Engineer: Which surface does this nanobody cover on its target, an SCP2 domain-containing protein from Bacillaceae?

The target sequence: MTEIGEIFQRIGGKLKADPSLTKGLAAVYQFQFHDDGSVFQLILNGENSRIEKKEAESPQCTLVMTKEDFIRMTEGNLNGTKAFMSGRLKIKGDMGLALKLQDLFASFRKAANG

The starting nanobody: EVQLVESGGGVVQPGGSLRLSCAASGFTIGSSVMYWYRQAAGIERELIASILPNDRIEYVDSVKGRFTISRDNSENTMYLQMNSLRAEDTGLYYCAAGVEYYDSSGNKYYVPYWGQGTLVTVSS

A model of the two together, with the target as the first chain:
Amino acid sequence: MTEIGEIFQRIGGKLKADPSLTKGLAAVYQFQFHDDGSVFQLILNGENSRIEKKEAESPQCTLVMTKEDFIRMTEGNLNGTKAFMSGRLKIKGDMGLALKLQDLFASFRKAANG
Amino acid sequence: EVQLVESGGGVVQPGGSLRLSCAASGFTIGSSVMYWYRQAAGIERELIASILPNDRIEYVDSVKGRFTISRDNSENTMYLQMNSLRAEDTGLYYCAAGVEYYDSSGNKYYVPYWGQGTLVTVSS
Repeated sequence: MTEIGEIFQRIGGKLKADPSLTKGLAAVYQFQFHDDGSVFQLILNGENSRIEKKEAESPQCTLVMTKEDFIRMTEGNLNGTKAFMSGRLKIKGDMGLALKLQDLFASFRKAANG
Repeated sequence: EVQLVESGGGVVQPGGSLRLSCAASGFTIGSSVMYWYRQAAGIERELIASILPNDRIEYVDSVKGRFTISRDNSENTMYLQMNSLRAEDTGLYYCAAGVEYYDSSGNKYYVPYWGQGTLVTVSS
């Protein structure tokens, strides 16, 4: 879905423009989408933070969800803990990293185009 | 079999206190994410407190300073100390967990479980 790719590109651009948006977090997040089996990675590594459209690195936290729920999450319209507890969101790896993701997306939303 | 059994609910006057317990079996609470939720009549369940394996604790603003989540790993039990109770705290209180499991490749994943709930009524 092109909307997912555009969202990830925007996040990548914001991280390139302002690496401090990671707040010092170094982590590999993976998003696996039920809809079509596509995989994206959000790799947080300071100035080297980037988006990959594949499993480029071993993920520390994997979120398995629909593309629609991902879009809602990036907009602040999905409660991640509620989604997990209802079975809509599956989490593999480090749950602490999953919980930090809400704050990261809030930071990305507050960072205008950059 | 994973079970979460809440206790300690009851009727209390405004300003009063209650201590809820959640006895867990079938998993070790120290390696899991533990939650308290509540549900008032006509409202969706809401997360009110969580405690992670590294003892990081989070509360929603409406309970901060009044409620304290804790756990005793030796008793495999989680607690919610509720002070300065208000009428809006009335509801069914659920213990919940994200229980840690490992797949055949050794990768960690989490499965959600719910308790049955214990009723808290704050009435004048």

Analyst: It covers a patch of helix and strand, where the target's hydrophobic Phe84, Met85, Met95 and Leu99 lie near a stretch running from Lys90 to Gly93. Numbering is sequential along each chain, with no antibody scheme. Every structure and binding change here is predicted, not measured.

Engineer: Each round builds on the best design so far, the parent sequence. What does Y109R in CDR3 do?

Analyst: Computed binding goes down. The binder's Tyr109 rests against target Lys92, and the arginine variant cannot be placed reliably. A ring can lie along a lysine's carbon chain, whereas arginine may bring an unwelcome positive charge.

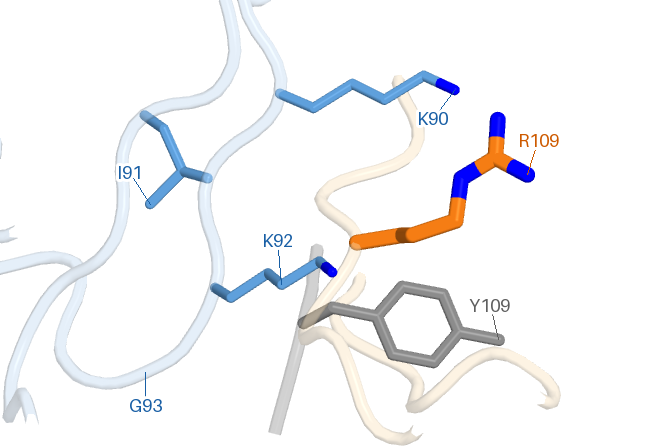
Y109R is laid onto the parent's pose, with the old side chain gray, the new one orange and target Lys90 to Gly93 blue. Throughout, dashed lines are the polar contacts of just the one model drawn; some don't hold up in repeat predictions, and the text doesn't count them.

Engineer: And Y109K with Y110F?

Analyst: A predicted loss, with an uncertain pose. Binder Tyr110 nestles against target Phe84, Ile91 and Met95, pairs backbones with Ile91 and hydrogen-bonds to the Gly93 backbone. Phenylalanine lacks its hydroxyl, and Lys109 would put a like charge near target Lys92, so either could be responsible.

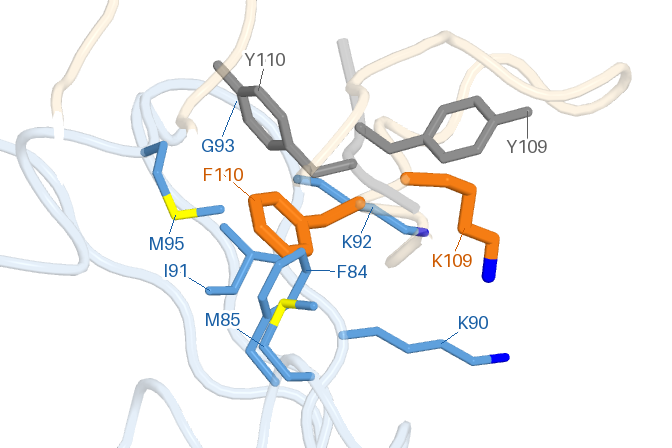
Y109K and Y110F are overlaid on the parent's pose beside target Phe84, Ile91, Lys92 and Met95.

Engineer: What about the neighboring K108S?

Analyst: It lowers computed binding. The binder's Lys108 forms a backbone hydrogen bond with target Gly93. Serine could in principle do the same, but the variant has no dependable pose, and the contacts leave the loss unexplained.

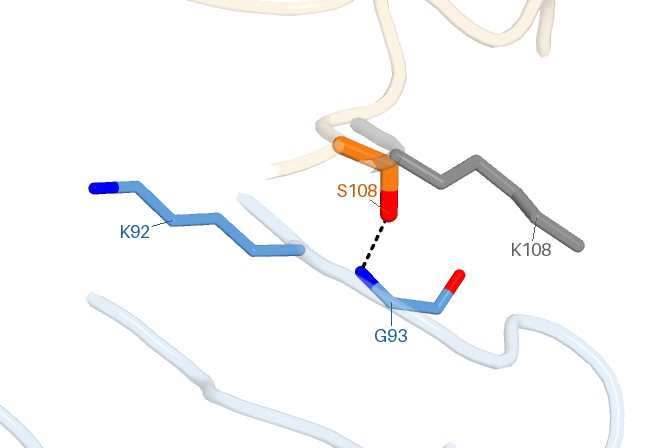
K108S appears with target Lys92 and Gly93.

Engineer: How does Y35I in CDR1 fare alongside Y110K?

Analyst: Computed binding falls sharply. Binder Tyr35 normally lies against target Thr81 and Met85, so this round removes aromatic rings from two parts of the interface. Lost packing is a plausible cause, though the new arrangement is unresolved.

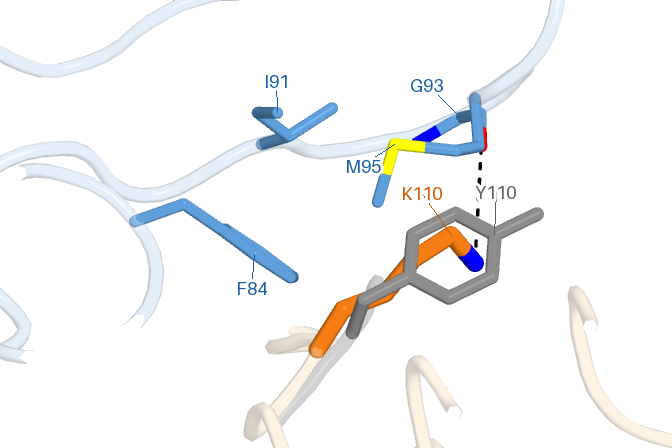
Y110K is shown among target Phe84, Ile91, Gly93 and Met95.

Engineer: Suppose Y110L is paired with P112Y?

Analyst: That brings a large predicted loss and no trustworthy placement. The binder's Pro112 fits against target Phe84 and Met85. Tyrosine may be too bulky there, and leucine, although hydrophobic, may not replace the flat ring at 110.

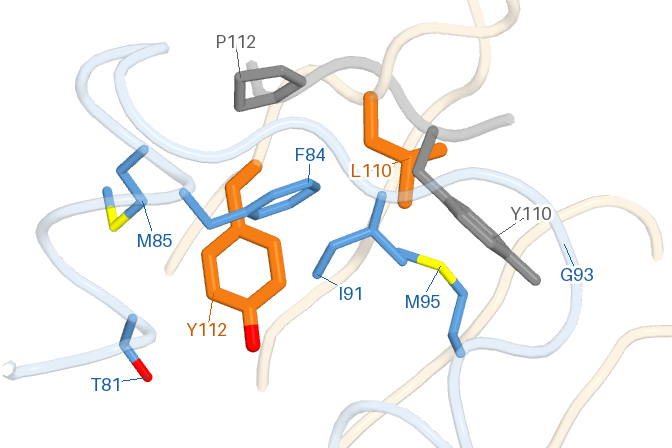
Y110L and P112Y are drawn with target residues including Phe84, Met85, Ile91 and Met95.

Engineer: What comes of R56Q in CDR2 with Y110G?

Analyst: Computed binding goes down, and the pose is unclear. Glutamine removes a positive charge close to target Lys100, but glycine strips away the binder's whole side chain at 110 and loosens the backbone. That probably outweighs any electrostatic relief.

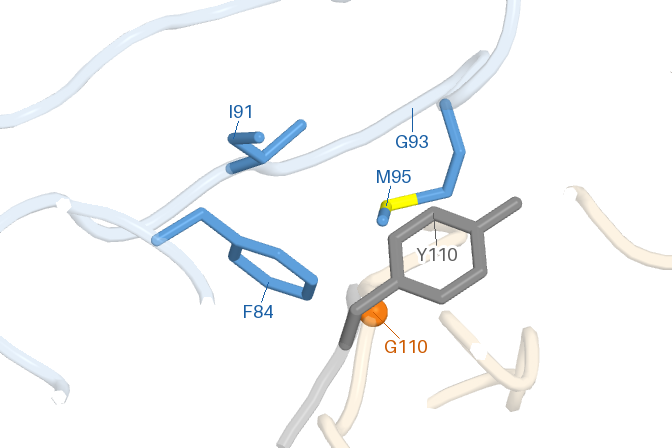
Y110G is seen beside target Phe84, Ile91, Gly93 and Met95.

Engineer: And Y35A together with Y110R?

Analyst: The predicted loss is large. Alanine offers target Thr81 and Met85 little to touch, while arginine would carry charge into a mostly nonpolar site. Both explanations are inferences, since the variant has no settled pose.

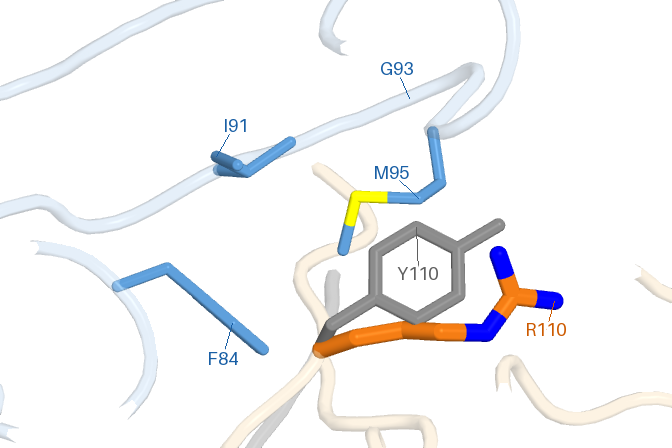
Y110R is superimposed on the parent's pose near target Phe84, Ile91, Gly93 and Met95.

Engineer: What is the effect of K108Q with Y110I?

Analyst: Computed binding declines, and the new contacts are in doubt. Glutamine could still offer its backbone to target Gly93, while the short, branched isoleucine may cover target Phe84, Ile91 and Met95 less well than a ring. Either substitution might contribute.

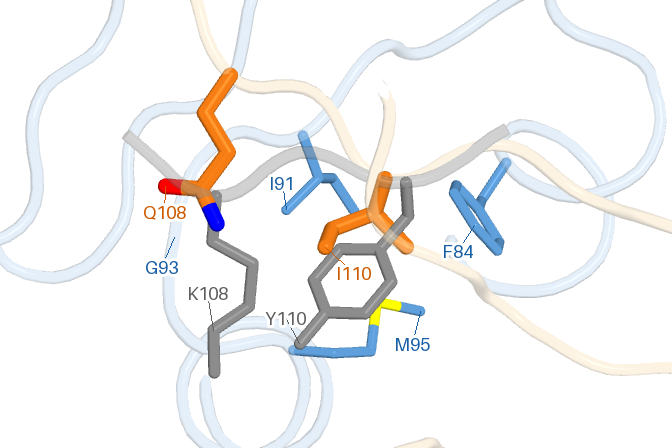
K108Q and Y110I are pictured with target Phe84, Ile91, Gly93 and Met95.

Engineer: What does A97L do at the base of CDR3?

Analyst: Computed binding drops. Binder Ala97 only grazes target Met85, and the leucine's contacts are uncertain. A larger side chain might disturb how the loop sits.

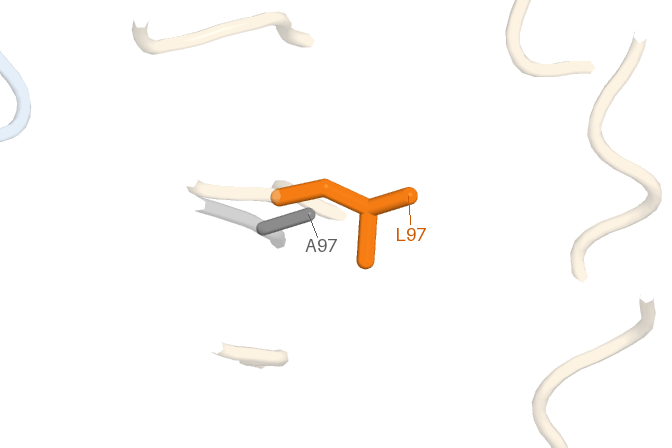
A97L is shown with no target residue close enough to draw.

Engineer: How about R56S alone?

Analyst: Computed binding is essentially unchanged, so the parent sequence stays. The binder's Arg56 sits near the like-charged target Lys100, while serine makes no lasting contact. That repulsion apparently costs little.

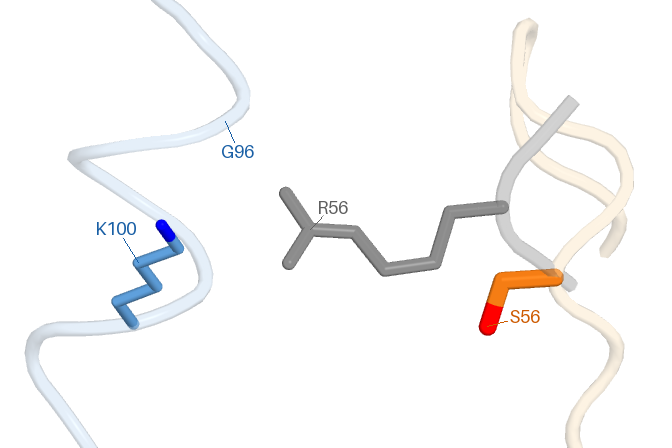
R56S is drawn with target Gly96 and Lys100.

Engineer: What follows from A96L and K108T, both in CDR3?

Analyst: A steep fall in computed binding, without a reliable pose. Binder Ala96 just brushes target Met85, so leucine may crowd the loop's base. Threonine branches near the backbone and might disturb the bond from position 108 to target Gly93. The two effects cannot be separated.

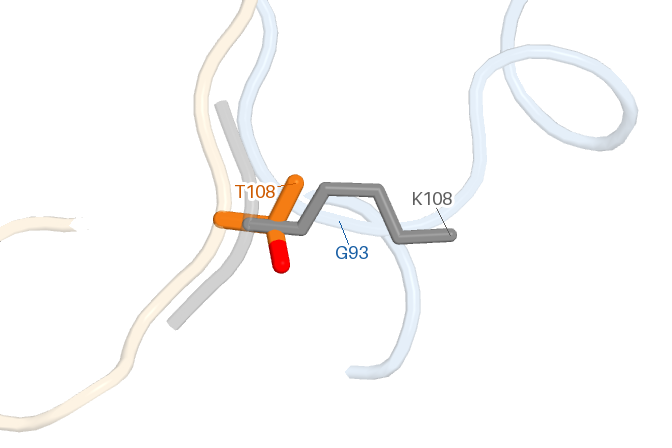
K108T is laid onto the parent's pose next to target Gly93.

Engineer: And V111E, in the same loop?

Analyst: Computed binding goes up, and this becomes the parent sequence. Binder Val111 hardly reaches target Phe84, whereas glutamate forms a salt bridge with target Lys90. That charge pairing probably explains the gain, even though the bridge from the binder's framework Glu44 to target Lys82 disappears.

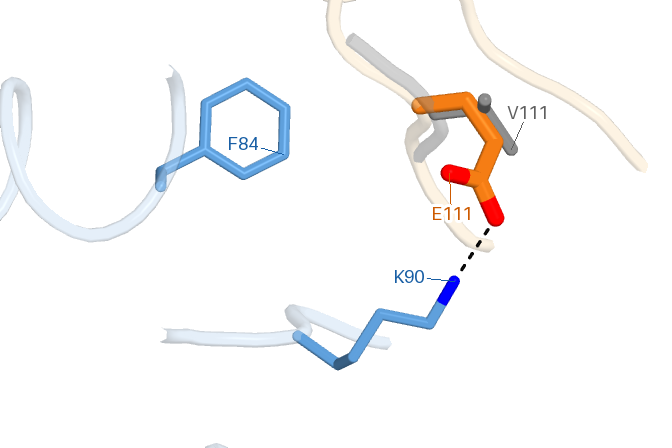
V111E appears with target Phe84 and Lys90.

Engineer: What happens with G98A and Y110W?

Analyst: A predicted gain, and both substitutions carry forward. In CDR3, Ala98 presses against target Phe84, which glycine scarcely reaches. Trp110 keeps the tyrosine's contacts with target Phe84 and Met95 and its hydrogen bonds to Ile91 and Gly93, and adds packing on Ile91 that this parent lacks. The binder's Glu44 also regains its salt bridge. Fuller coverage of the hydrophobic patch seems to help, but neither substitution can take sole credit.

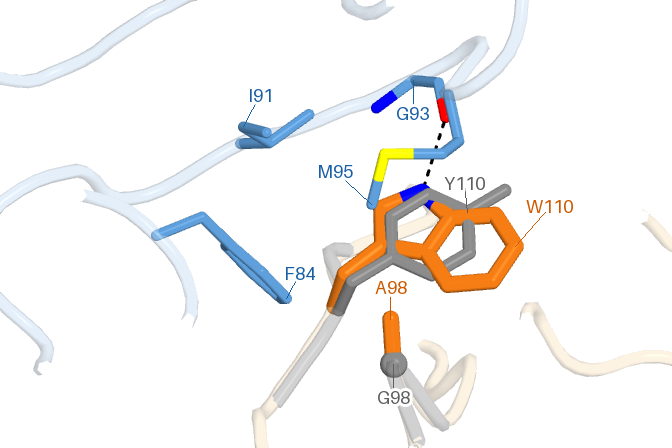
G98A and Y110W are drawn among target Phe84, Ile91, Gly93 and Met95.

Engineer: How does L52H in CDR2 do with W110Q?

Analyst: Computed binding goes down a long way. Binder Leu52 leans on target Leu99, which histidine only skims. Gln110 keeps the same partners and hydrogen bonds as tryptophan, and binder Ala98 even gains contact with target Met95, so the contacts explain this only partly. Both replacements are more polar and may bury less hydrophobic surface.

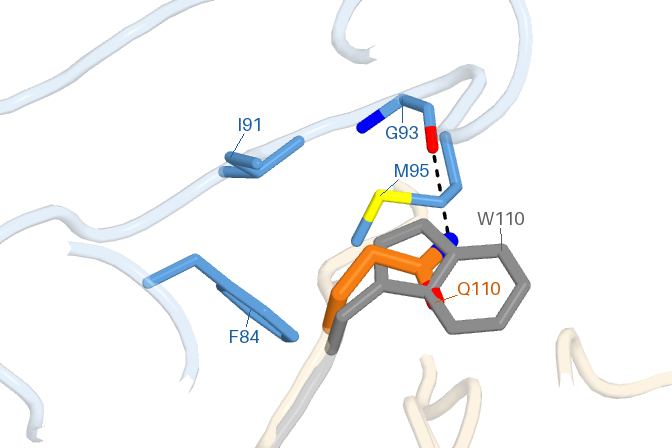
W110Q is shown against target Phe84, Ile91, Gly93 and Met95.

Engineer: What about P112L by itself?

Analyst: A large predicted loss. The binder's proline sits against target Phe84 and Met85, and with leucine the complex has no clear arrangement. As with tyrosine here, a bigger side chain may fit poorly, or the loop may need proline's rigid backbone.

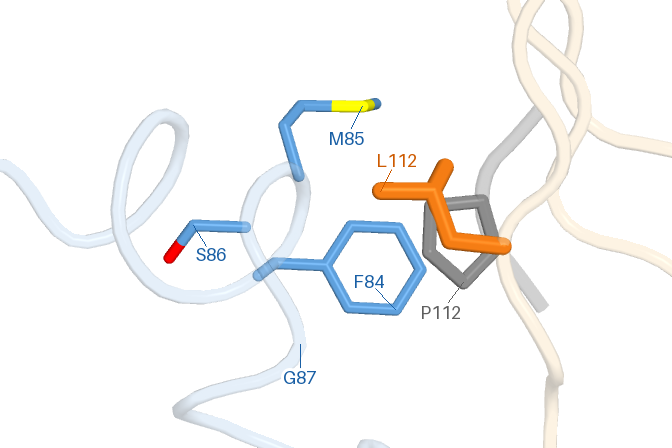
P112L is seen with target Phe84, Met85, Ser86 and Gly87.

Engineer: And P53F in CDR2 with Y113W in CDR3?

Analyst: Computed binding rises, and both join the parent sequence. Binder Pro53 has no consistent contact, but phenylalanine settles onto target Met95, Gly96 and Leu99, while binder Leu52 loses its packing on Leu99. Position 113 only grazes target Met85 with either ring. Phe53 looks the likelier contributor, since glycine leaves room for a ring against the helix, but no variant isolates it.

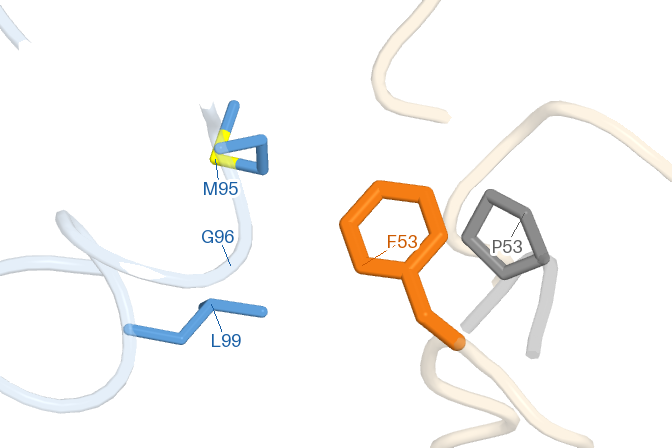
P53F appears beside target Met95, Gly96 and Leu99.

Engineer: Which design ranks highest overall?

Analyst: The one carrying P53F, G98A, Y110W, V111E and Y113W. Its computed binding is far above the start's, and its interface is predicted with confidence.

Its sequence: EVQLVESGGGVVQPGGSLRLSCAASGFTIGSSVMYWYRQAAGIERELIASILFNDRIEYVDSVKGRFTISRDNSENTMYLQMNSLRAEDTGLYYCAAAVEYYDSSGNKYWEPWWGQGTLVTVSS

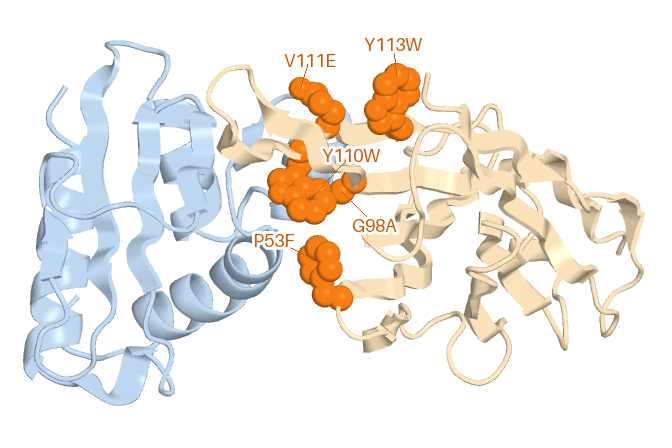
The final complex shows the target in pale blue and the binder in pale orange, with side chains that differ from the start as orange spheres.

Engineer: So what does this target want from a binder?

Analyst: The predictions favor a CDR3 that covers the hydrophobic patch while hydrogen-bonding to the backbone of target Ile91 and Gly93. On the binder, that means a large aromatic at 110, best as tryptophan alongside Ala98, and proline at 112 against target Phe84 and Met85. They also favor glutamate at 111 opposite target Lys90 and, tested only with Trp113, phenylalanine at 53 over target Met95, Gly96 and Leu99. The binder retains Lys108 and Tyr109, with Tyr35 and framework Trp114 on target Met85 and Glu44 paired with target Lys82.

They disfavor positive charge at binder position 109, serine at 108 and leucine at 97 or 112. Every variant with a nonaromatic residue at 110 also loses computed binding, as do those replacing Tyr35, Leu52 or Ala96, though always alongside another substitution.